Side-chain changes in an antibody Fv against a Chloroflexota cytoplasmic protein

The starting design was an antibody Fv that had no reliable modelled position on its target, a cytoplasmic protein from unclassified Chloroflexota (possibly one domain of it). All structures and outcomes here were computed rather than measured, with changes in binding reflecting how a structure prediction model rated each variant's interface.

Target sequence: MSLGVCTIQLRLPENHSLKDKRKVLKSVIARVRNKYNVAIAELDDQDLWQLATLGVACLSNDAQQVDKVLSKVVDFIAESRLDAEILDYHIEIMPFP

Starting design: VH: QVQLLESGAVLARPGTSVKISCKASGFTISEYGVHWVKQRPGQGLEWIGGNYPVRGKIMYDPKFQGRVTITADTSTSTVFMELSSLRSEDTAVYYCARSKQREPVYWGQGTLVTVSS VL: DIQMTQSPSSLSASVGDRVTITCKASQDIFKFLSWYQQKPEKAPKSLIYYAKKLADGVPSRFSGSGSGTDYTLTISSLQPEDFATYYCLQARSYPFTFGGGTKVEIK

The predicted pose of the binder on its target:
């Protein structure tokens, strides 16, 4: 069984407050959850309103399937008309347990 | 306006170290990844490593056998690459480049390092 | 490591020609592929990132396509300033790896 984790760092260029940050992130998270069977959440990114880090996780018996799903989530965000720009991401796939 | 200005050419002896600087303007270096790329004379491009904005994650090509160290100084908006135990095959131009997504997109002018005995 | 096989290694073309350069990855790279142009004694210039996104200031005659393992850079109508060496880079898996390059020369 394989566990995939992905961290995605986003730039939120229209953000001027913590409230704006939460609104954009809620939208991104909801859209990803609606389309993909993944766990997704904001990770702490130290009080910067124009930056955010998302964590995404996926479990499967097939490591290639885990990699594919996580890559599709990144592609979905990159191709979306969201108020968020991907700055970087990192995918790590590991045996589980 | 995104700009990357690299330090000047270096003449070095085998077995010593060189530290190349890459001064950034037009962006905040803690928000973007910076890659380092090597090009030997008359040869193609070779990725060395990169400093990514995801907390403390720096990745290197293992071909450099732990001889490369990438660091950053946010107070001066400068990224550094140090290459140790210099060999003749380290004679090359070294580029820094800022990412757009994961890929390098904005390039410095290059720093020539010449290693000779 | 992911190997990138770039072809052709060189080509000769005339101004106005359509030029196509390909890169094949040894495994799926999920569109994490970029294209660069380099002239002698100059830094590389980014053309395309994420397989098909045009970098800032790049003319629309440049386009990228592909998915999976097979990717293509197309120059729809070659201009005099386009004679250069072109490289692809995969940024899917560490270490990132460049293709061997394609030198585009005047016919």
């Amino acid at each position: 069984m394989s566990l995939g984790v992905c961290t995605i760092q986003l730039r939120l260029p229209e953000n001027h407050s913590l409230k704006d940050k939460r609104k954009v992130l809620k939208s991104v998270i909801a859209r990803v959850r609606n389309k993909y069977n993944v766990a997704i959440a904001e990770l702490d990114d130290q009080d910067l309103w124009q930056l955010a880090t998302l964590g995404v996780a996926c479990l499967s018996n097939d490591a290639q399937q885990v990699d594919k799903v996580l890559s599709k989530v990144v592609d979905f965000i990159a191709e979306s008309r969201l108020d968020a720009e991907i700055l970087d991401y990192h995918i790590e796939i590991m045996p589980f347990p | 306006q995104v700009q990357l200005l690299e330090s000047g050419a270096v003449l070095a002896r085998p077995g010593t170290s060189v530290k190349i600087s890459c001064k950034a303007s037009g962006f905040t270096i803690s928000e973007y990844g910076v890659h380092w790329v090597k090009q030997r004379p008359g040869q193609g491009l070779e990725w060395i490593g990169g400093n990514y904005p995801v907390r403390g994650k720096i990745m290197y090509d293992p071909k450099f056998q732990g001889r490369v160290t990438i660091t950053a100084d946010t107070s001066t908006s400068t990224v550094f690459m140090e290459l140790s135990s210099l060999r003749s095959e380290d004679t090359a131009v070294y580029y820094c480049a800022r990412s757009k997504q994961r890929e390098p997109v904005y390039w410095g002018q290059g720093t020539l390092v010449t290693v000779s005995s | 490591d992911i190997q990138m096989t770039q072809s052709p290694s060189s080509l000769s073309a005339s101004v106005g020609d359509r030029v196509t350069i390909t890169c094949k990855a040894s495994q799926d790279i999920f569109k994490f592929l970029s294209w660069y142009q380099q002239k002698p004694e100059k830094a590389p210039k980014s053309l395309i990132y994420y397989a098909k996104k045009l970098a800032d200031g790049v003319p629309s005659r440049f386009s990228g396509s592909g998915s999976g393992t097979d990717y293509t850079l197309t120059i729809s109508s070659l201009q005099p300033e386009d004679f250069a060496t072109y490289y692809c880079l995969q940024a899917r898996s560490y270490p990132f790896t460049f293709g061997g390059g394609t030198k585009v020369e005047i016919k």

Binder residues are marked HC (heavy chain) or LC (light chain), and unmarked residues belong to the target. Numbering is sequential along each chain and follows no antibody scheme.

The first mutant was LC Arg92→Leu in CDR-L3, where the arginine had no assignable contacts. Predicted affinity decreased. The Fv still had no settled pose, so contacts could not explain the drop.

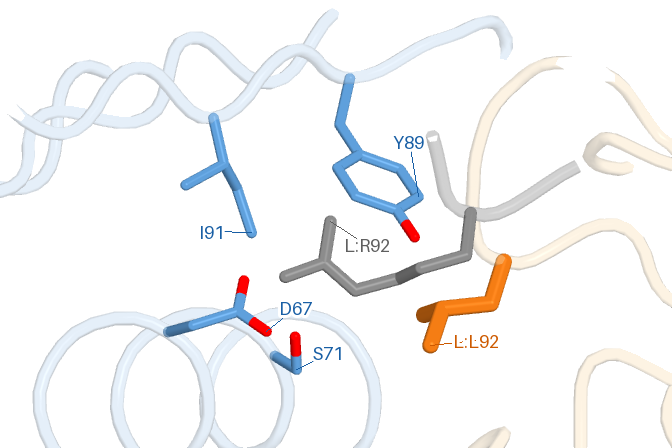
LC Arg92→Leu near target Asp67, Ser71, Tyr89 and Ile91, with the old side chain gray, the new one orange and target residues blue. Throughout, dashed lines are the polar contacts of just the one model drawn; the text goes by what most predictions agree on, which may be fewer bonds.

LC Phe32→Trp changed a CDR-L1 residue whose partners were likewise undefined. Computed binding went up sharply, and this mutant became the current lead. The Fv now had a defined pose, with the tryptophan against helix residue Val74 and strand residues Ile86 and Tyr89, and hydrogen-bonded to Tyr89. The larger ring and its NH donor probably provided an anchor between helix and strand.

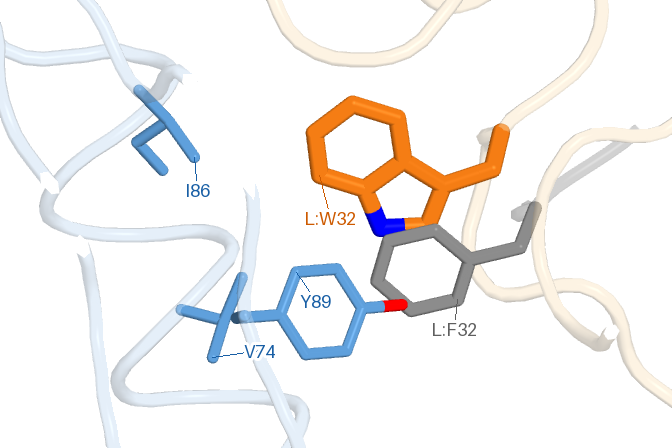
LC Phe32→Trp with target Val74, Ile86 and Tyr89.

HC Arg102→Val, in CDR-H3, replaced a residue that lay against Asp88 and Tyr89, salt-bridging the first and hydrogen-bonding the second. The modelled interaction got weaker. Valine touched Asp88, and both it and HC Gln101 hydrogen-bonded to the Ile86 backbone. This apparently did not make up for losing the hold on Tyr89 along with the salt bridge.

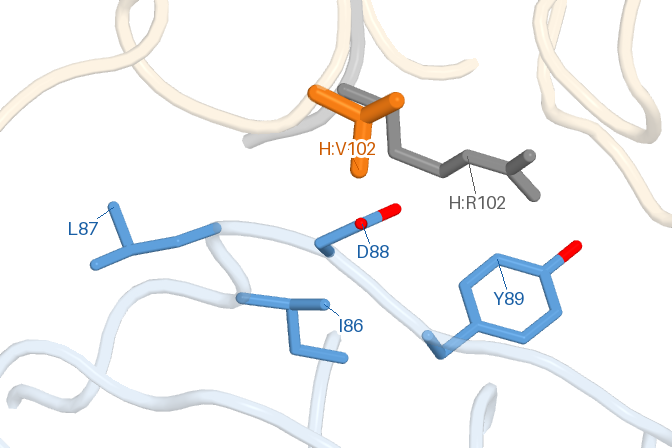
HC Arg102→Val with target Ile86, Leu87, Asp88 and Tyr89.

The next mutant combined HC Arg55→Ala, HC Lys57→Gln and LC Lys53→Phe. In CDR-H2, the arginine had grazed Gln9 and Thr53 and the lysine His90, while LC Lys53 in CDR-L2 had hydrogen-bonded to the Ala78 backbone. Predicted affinity decreased steeply. Neither new HC residue kept a stable contact, the phenylalanine rested on Arg81, and LC Lys52 gained a salt bridge to Glu79. Removing so much positive charge near an acidic surface may have hurt, but no single change could be blamed.

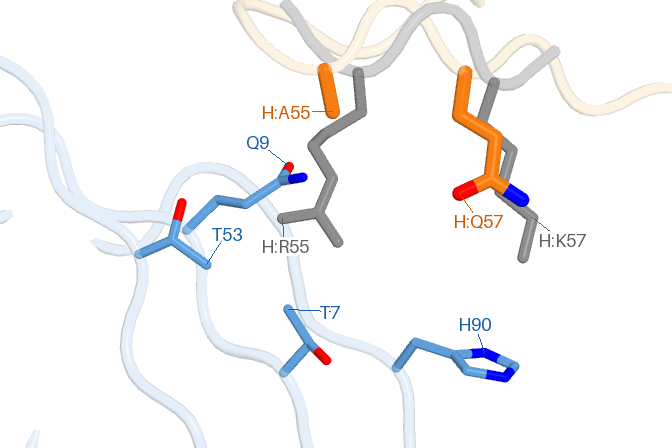
HC Arg55→Ala and HC Lys57→Gln with target Thr7, Gln9, Thr53 and His90.

LC Arg92→Leu was then tried in the current lead, where the arginine formed a salt bridge with Asp67 and hydrogen bonds with Ser71 and Tyr89. Computed binding went far down, and the pose became uncertain. Leucine's side chain can make none of those bonds, which likely explains the loss.

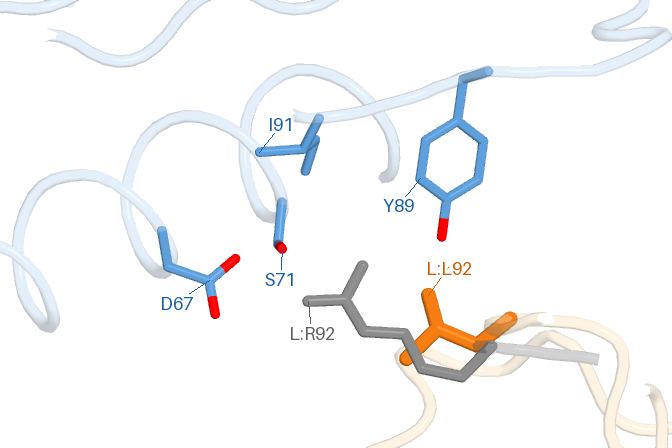
LC Arg92→Leu with target Asp67, Ser71, Tyr89 and Ile91.

HC Arg102→Ile again replaced the arginine bonded to Asp88 and Tyr89. Predicted affinity was about unchanged, and the current lead stayed. Isoleucine packed on both residues, and HC Gln101 bonded to the Ile86 backbone, although LC Trp32 left Val74 and LC Tyr94 lost its bond to Asp88. The salt bridge thus seemed dispensable when other contacts compensated.

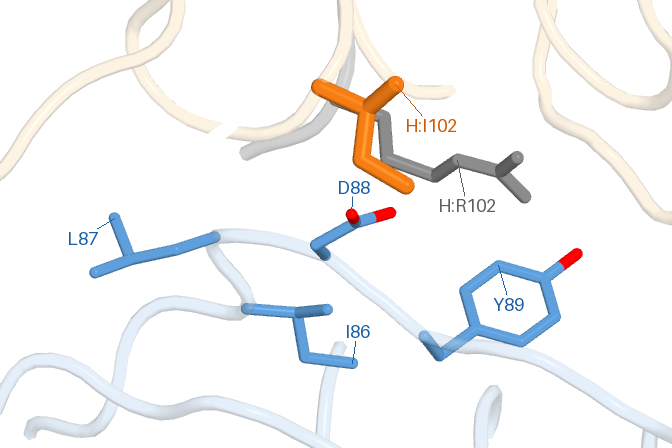
HC Arg102→Ile with target Ile86, Leu87, Asp88 and Tyr89.

HC Arg102→Met put a flexible, uncharged chain in place of the same partner of Asp88 and Tyr89. Computed binding went down. Methionine also packed on both, HC Lys100 gained a salt bridge to Glu85, and LC Tyr94 lost its bond to Asp88. These contacts did not clearly explain why it trailed isoleucine.

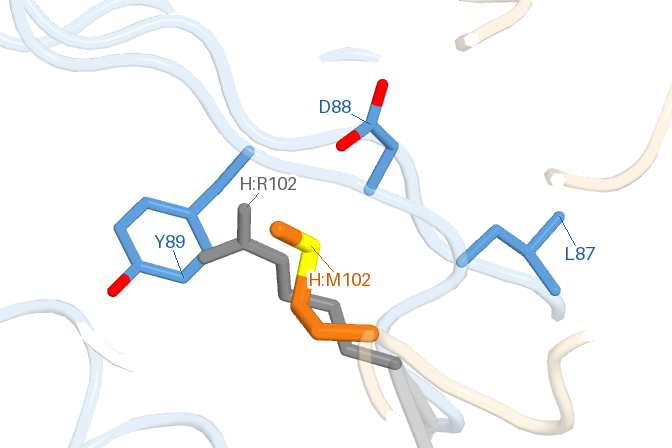
HC Arg102→Met with target Leu87, Asp88 and Tyr89.

LC Arg92→Val shortened the side chain that reached Asp67, Ser71 and Tyr89. The modelled interaction got much weaker, with no dependable pose left. As with leucine, a nonpolar group seemed unable to serve this polar site.

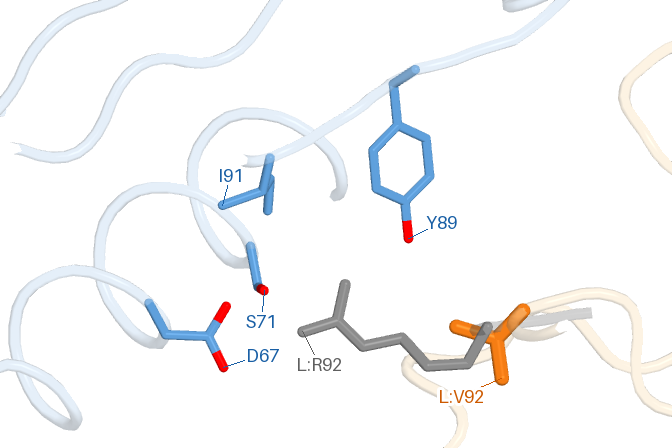
LC Arg92→Val with target Asp67, Ser71, Tyr89 and Ile91.

HC Lys100→Asn, LC Lys31→Tyr and LC Tyr94→Arg came together. The old residues had, respectively, brushed Glu85, salt-bridged Asp75 and Glu79, and hydrogen-bonded Asp88. Predicted affinity decreased greatly, and the Fv could no longer be placed. Losing the charge pairing of LC Lys31 with the acidic helix was a plausible cause, though it was not tested alone.

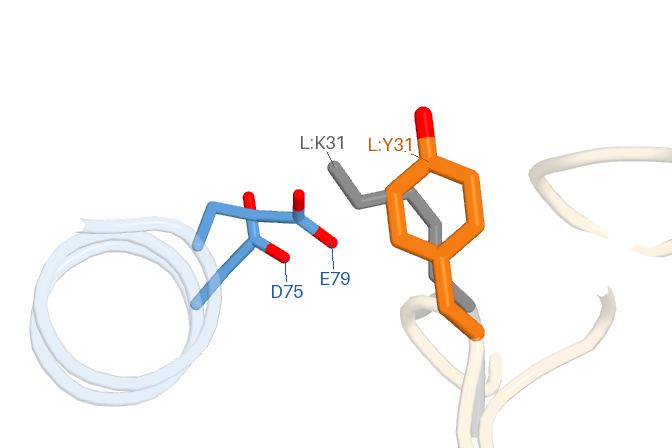
LC Lys31→Tyr with target Asp75 and Glu79.

Another mutant carried HC Tyr52→Lys, HC Gln101→Asn and HC Arg102→Leu. The tyrosine had lain on Leu87 and Asp88 and bonded to the Leu87 backbone, the glutamine had skimmed Ala78 and Glu85 through Leu87, and the arginine had held Asp88 and Tyr89. Computed binding went down heavily, leaving the pose unresolved. Altering both CDR-H2 and CDR-H3 along the same strand may have removed too much support at once.

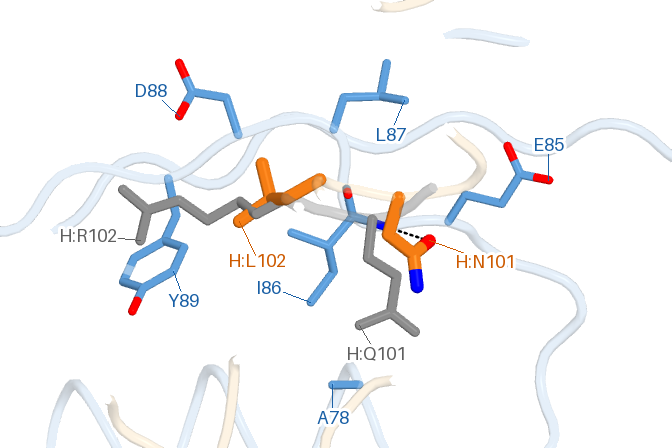
HC Arg102→Leu and HC Gln101→Asn with target Ala78 and Glu85 through Tyr89.

HC Arg55→Glu was combined with LC Phe30→Leu and LC Tyr50→Lys. The arginine had been only lightly in touch with Gln9 and Thr53, the phenylalanine had rested on Ser71, and the tyrosine had bonded to Asp75 while covering Ala78 and Glu79. The modelled interaction got far weaker and lost its defined pose. Stripping aromatic rings from the helix could account for this, as could the charge reversal.

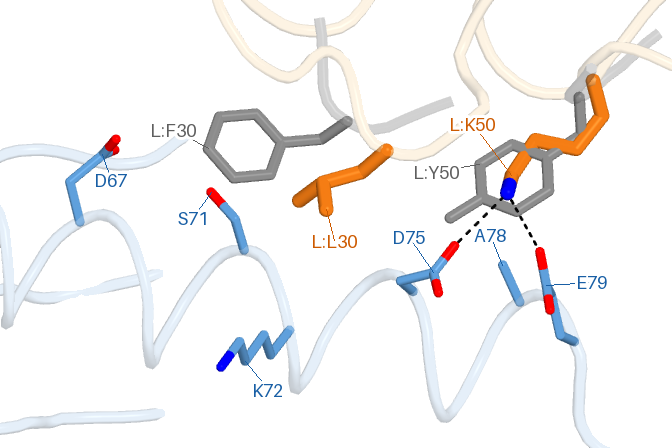
LC Tyr50→Lys and LC Phe30→Leu with target Asp67, Ser71, Lys72, Asp75, Ala78 and Glu79.

LC Tyr94→Arg, on its own, replaced the CDR-L3 tyrosine that hydrogen-bonded to Asp88. Computed binding held roughly level, so the change was not kept. Arginine salt-bridged Asp88, which also gained packing from HC Pro53. One polar partner appeared about as good as the other, suggesting that this change alone had not caused the earlier collapse with HC Lys100→Asn and LC Lys31→Tyr.

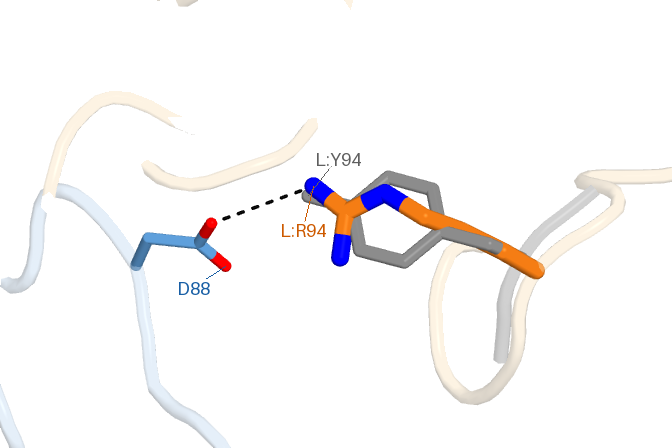
LC Tyr94→Arg with target Asp88.

HC Tyr52→Phe, HC Arg55→Tyr and LC Arg92→His altered, in turn, the contact with Leu87 and Asp88, the slight touch on Gln9 and Thr53, and the bonds to Asp67, Ser71 and Tyr89. Predicted affinity decreased. The new tyrosine stacked against and bonded to His90, and HC Val54 met Gln9, but the phenylalanine hardly reached Asp88 and the histidine only grazed Asp67. Elsewhere, HC Arg102 lost its bond to Tyr89, LC Tyr94 its bond to Asp88, and LC Tyr50 its packing on Glu79. The scattered losses probably outweighed the gains.

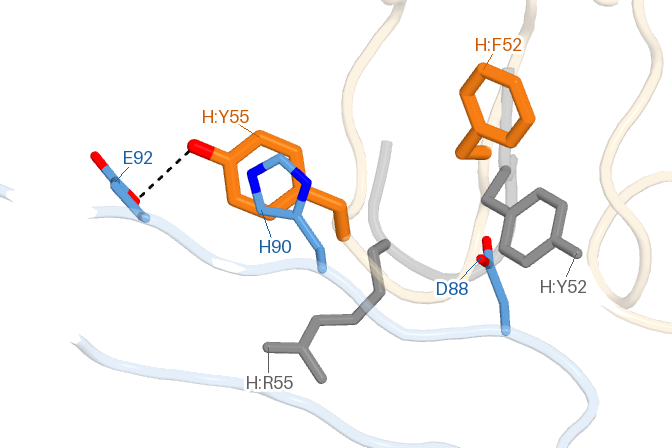
HC Arg55→Tyr and HC Tyr52→Phe with target Asp88, His90 and Glu92, the old binder laid onto the new pose.

HC Glu31→Asn, HC Tyr52→Leu and HC Gln101→Leu spanned the heavy-chain loops. The glutamate had leaned on Leu51, the tyrosine had held Leu87 and Asp88, and the glutamine had loosely met Ala78 and Glu85 through Leu87. Computed binding went up greatly, and all three changes joined the current lead. HC Asn31 hydrogen-bonded to Gln50, HC Leu52 packed on Gln9 and Leu87, and HC Leu101 lay against Glu85, bonding to it through its own backbone.

Around them, HC Asn51 took over bonding to the Leu87 backbone, HC Lys57 settled on Gln9, and LC Lys53 traded its Ala78 bond for a Glu79 salt bridge. HC Arg102 stopped packing on Asp88 but kept the salt bridge. The smaller residue at HC 52 may have let CDR-H2 sit closer to the sheet, though the credit could not be divided among the changes.

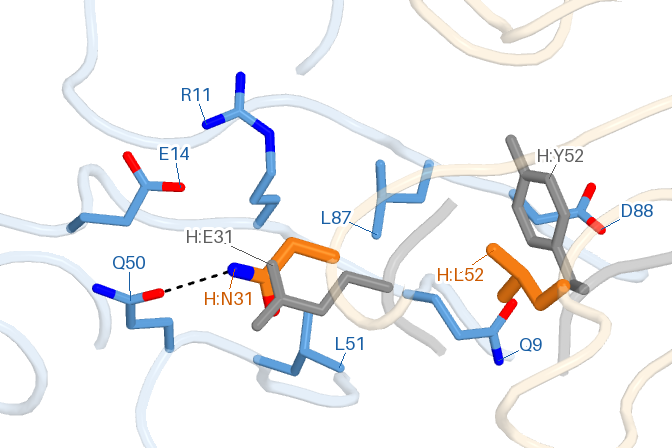
HC Glu31→Asn and HC Tyr52→Leu with target Gln9, Arg11, Glu14, Gln50, Leu51, Leu87 and Asp88.

LC Arg92→Lys kept the charge of the residue that bonded to Asp67, Ser71 and Tyr89. The modelled interaction got weaker. Lysine retained the Asp67 salt bridge and a bond from its backbone to Tyr89, but not the side-chain bonds to Ser71 and Tyr89. HC Asn51 and HC Leu52 also left Leu87, and HC Lys57 left Gln9. Arginine's broad array of hydrogen-bond donors seemed to matter beyond its charge.

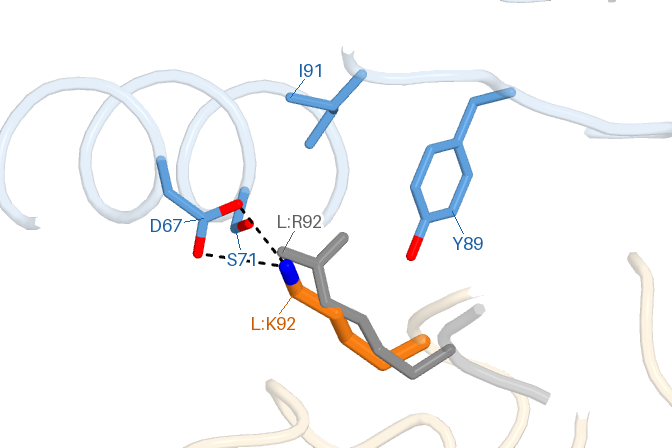
LC Arg92→Lys with target Asp67, Ser71, Tyr89 and Ile91.

HC Gly33→Ala added a methyl group at a CDR-H1 position with no lasting target contact. Predicted affinity decreased. Alanine made none either, but its neighbours shifted: HC Asn31, HC Tyr32 and HC Arg55 gained packing on Leu51, Leu87 and Gln9, respectively, while HC Asn51 and HC Leu52 lost their hold on the sheet. Glycine probably left room for the loops to fit together.

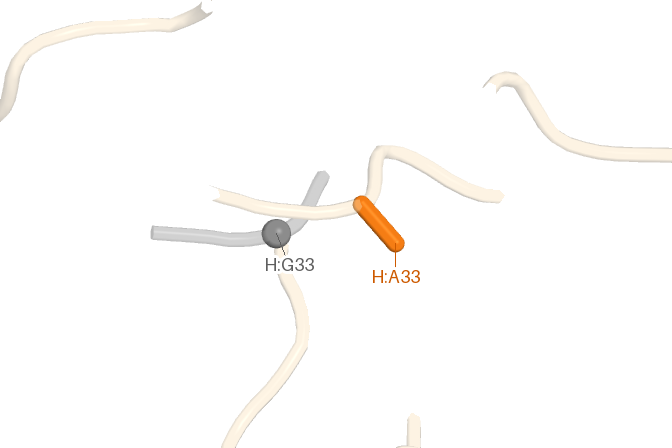
HC Gly33→Ala, with no target residue close enough to be drawn.

HC Tyr32→Asn replaced the CDR-H1 ring that lay against Arg11. Computed binding went down sharply. Asparagine merely brushed Leu87, and HC Asn51 and HC Leu52 again lost their contacts, although HC Asn31 met Leu51 and HC Val54 met Gln9 and Asp88. The ring likely both covered Arg11 and helped position CDR-H2.

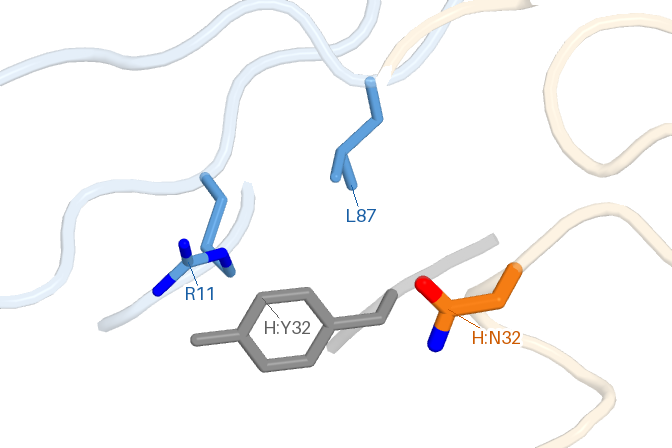
HC Tyr32→Asn with target Arg11 and Leu87.

HC Val54→Gly, HC Arg102→Val and LC Tyr94→Lys formed the next mutant. The valine had no persistent contact, the arginine held Asp88 and Tyr89, and the tyrosine bonded to Asp88 and packed on it and His90. Predicted affinity decreased markedly, and no trustworthy pose remained. Disturbing both partners of Asp88 while loosening CDR-H2 may have been too much.

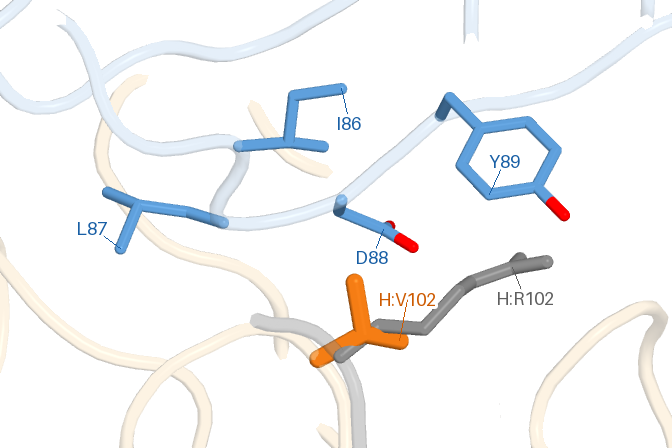
HC Arg102→Val with target Ile86, Leu87, Asp88 and Tyr89.

The best design overall carried LC Phe32→Trp, HC Glu31→Asn, HC Tyr52→Leu and HC Gln101→Leu. Its predicted affinity was far above that of the start, and its interface was modelled with confidence.

Final design: VH: QVQLLESGAVLARPGTSVKISCKASGFTISNYGVHWVKQRPGQGLEWIGGNLPVRGKIMYDPKFQGRVTITADTSTSTVFMELSSLRSEDTAVYYCARSKLREPVYWGQGTLVTVSS VL: DIQMTQSPSSLSASVGDRVTITCKASQDIFKWLSWYQQKPEKAPKSLIYYAKKLADGVPSRFSGSGSGTDYTLTISSLQPEDFATYYCLQARSYPFTFGGGTKVEIK

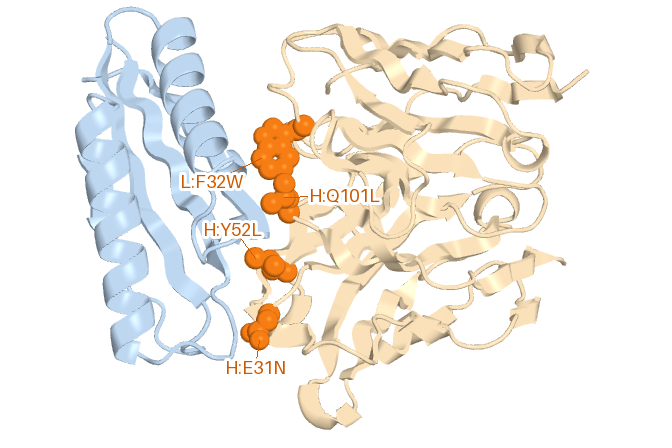
The whole final complex, with the target pale blue, the binder pale orange and side chains that differ from the start as orange spheres.

For this target, the predictions favor a binder that bridges the acidic helix from Asp67 to Glu79 and the strand from Glu85 to His90. The clearest preferences were tryptophan at LC 32, against Val74 and Tyr89, and arginine at LC 92, joining Asp67, Ser71 and Tyr89. The helix was also met by lysines at LC 31 and LC 53 and aromatic rings at LC 30 and LC 50, although these were only ever changed in groups.

On the sheet, the predictions favor tyrosine at HC 32 over Arg11, glycine at HC 33, and the combination of HC Asn31, HC Leu52 and HC Leu101, with HC Asn51 free to bond to the Leu87 backbone. Asp88 allowed some choice: in the earlier lead, HC 102 accepted arginine or isoleucine, and LC 94 tyrosine or arginine. The models argue against replacing LC Arg92, even with lysine, against valine or methionine at HC 102, and against CDR-H1 changes that pull CDR-H2 off Leu87.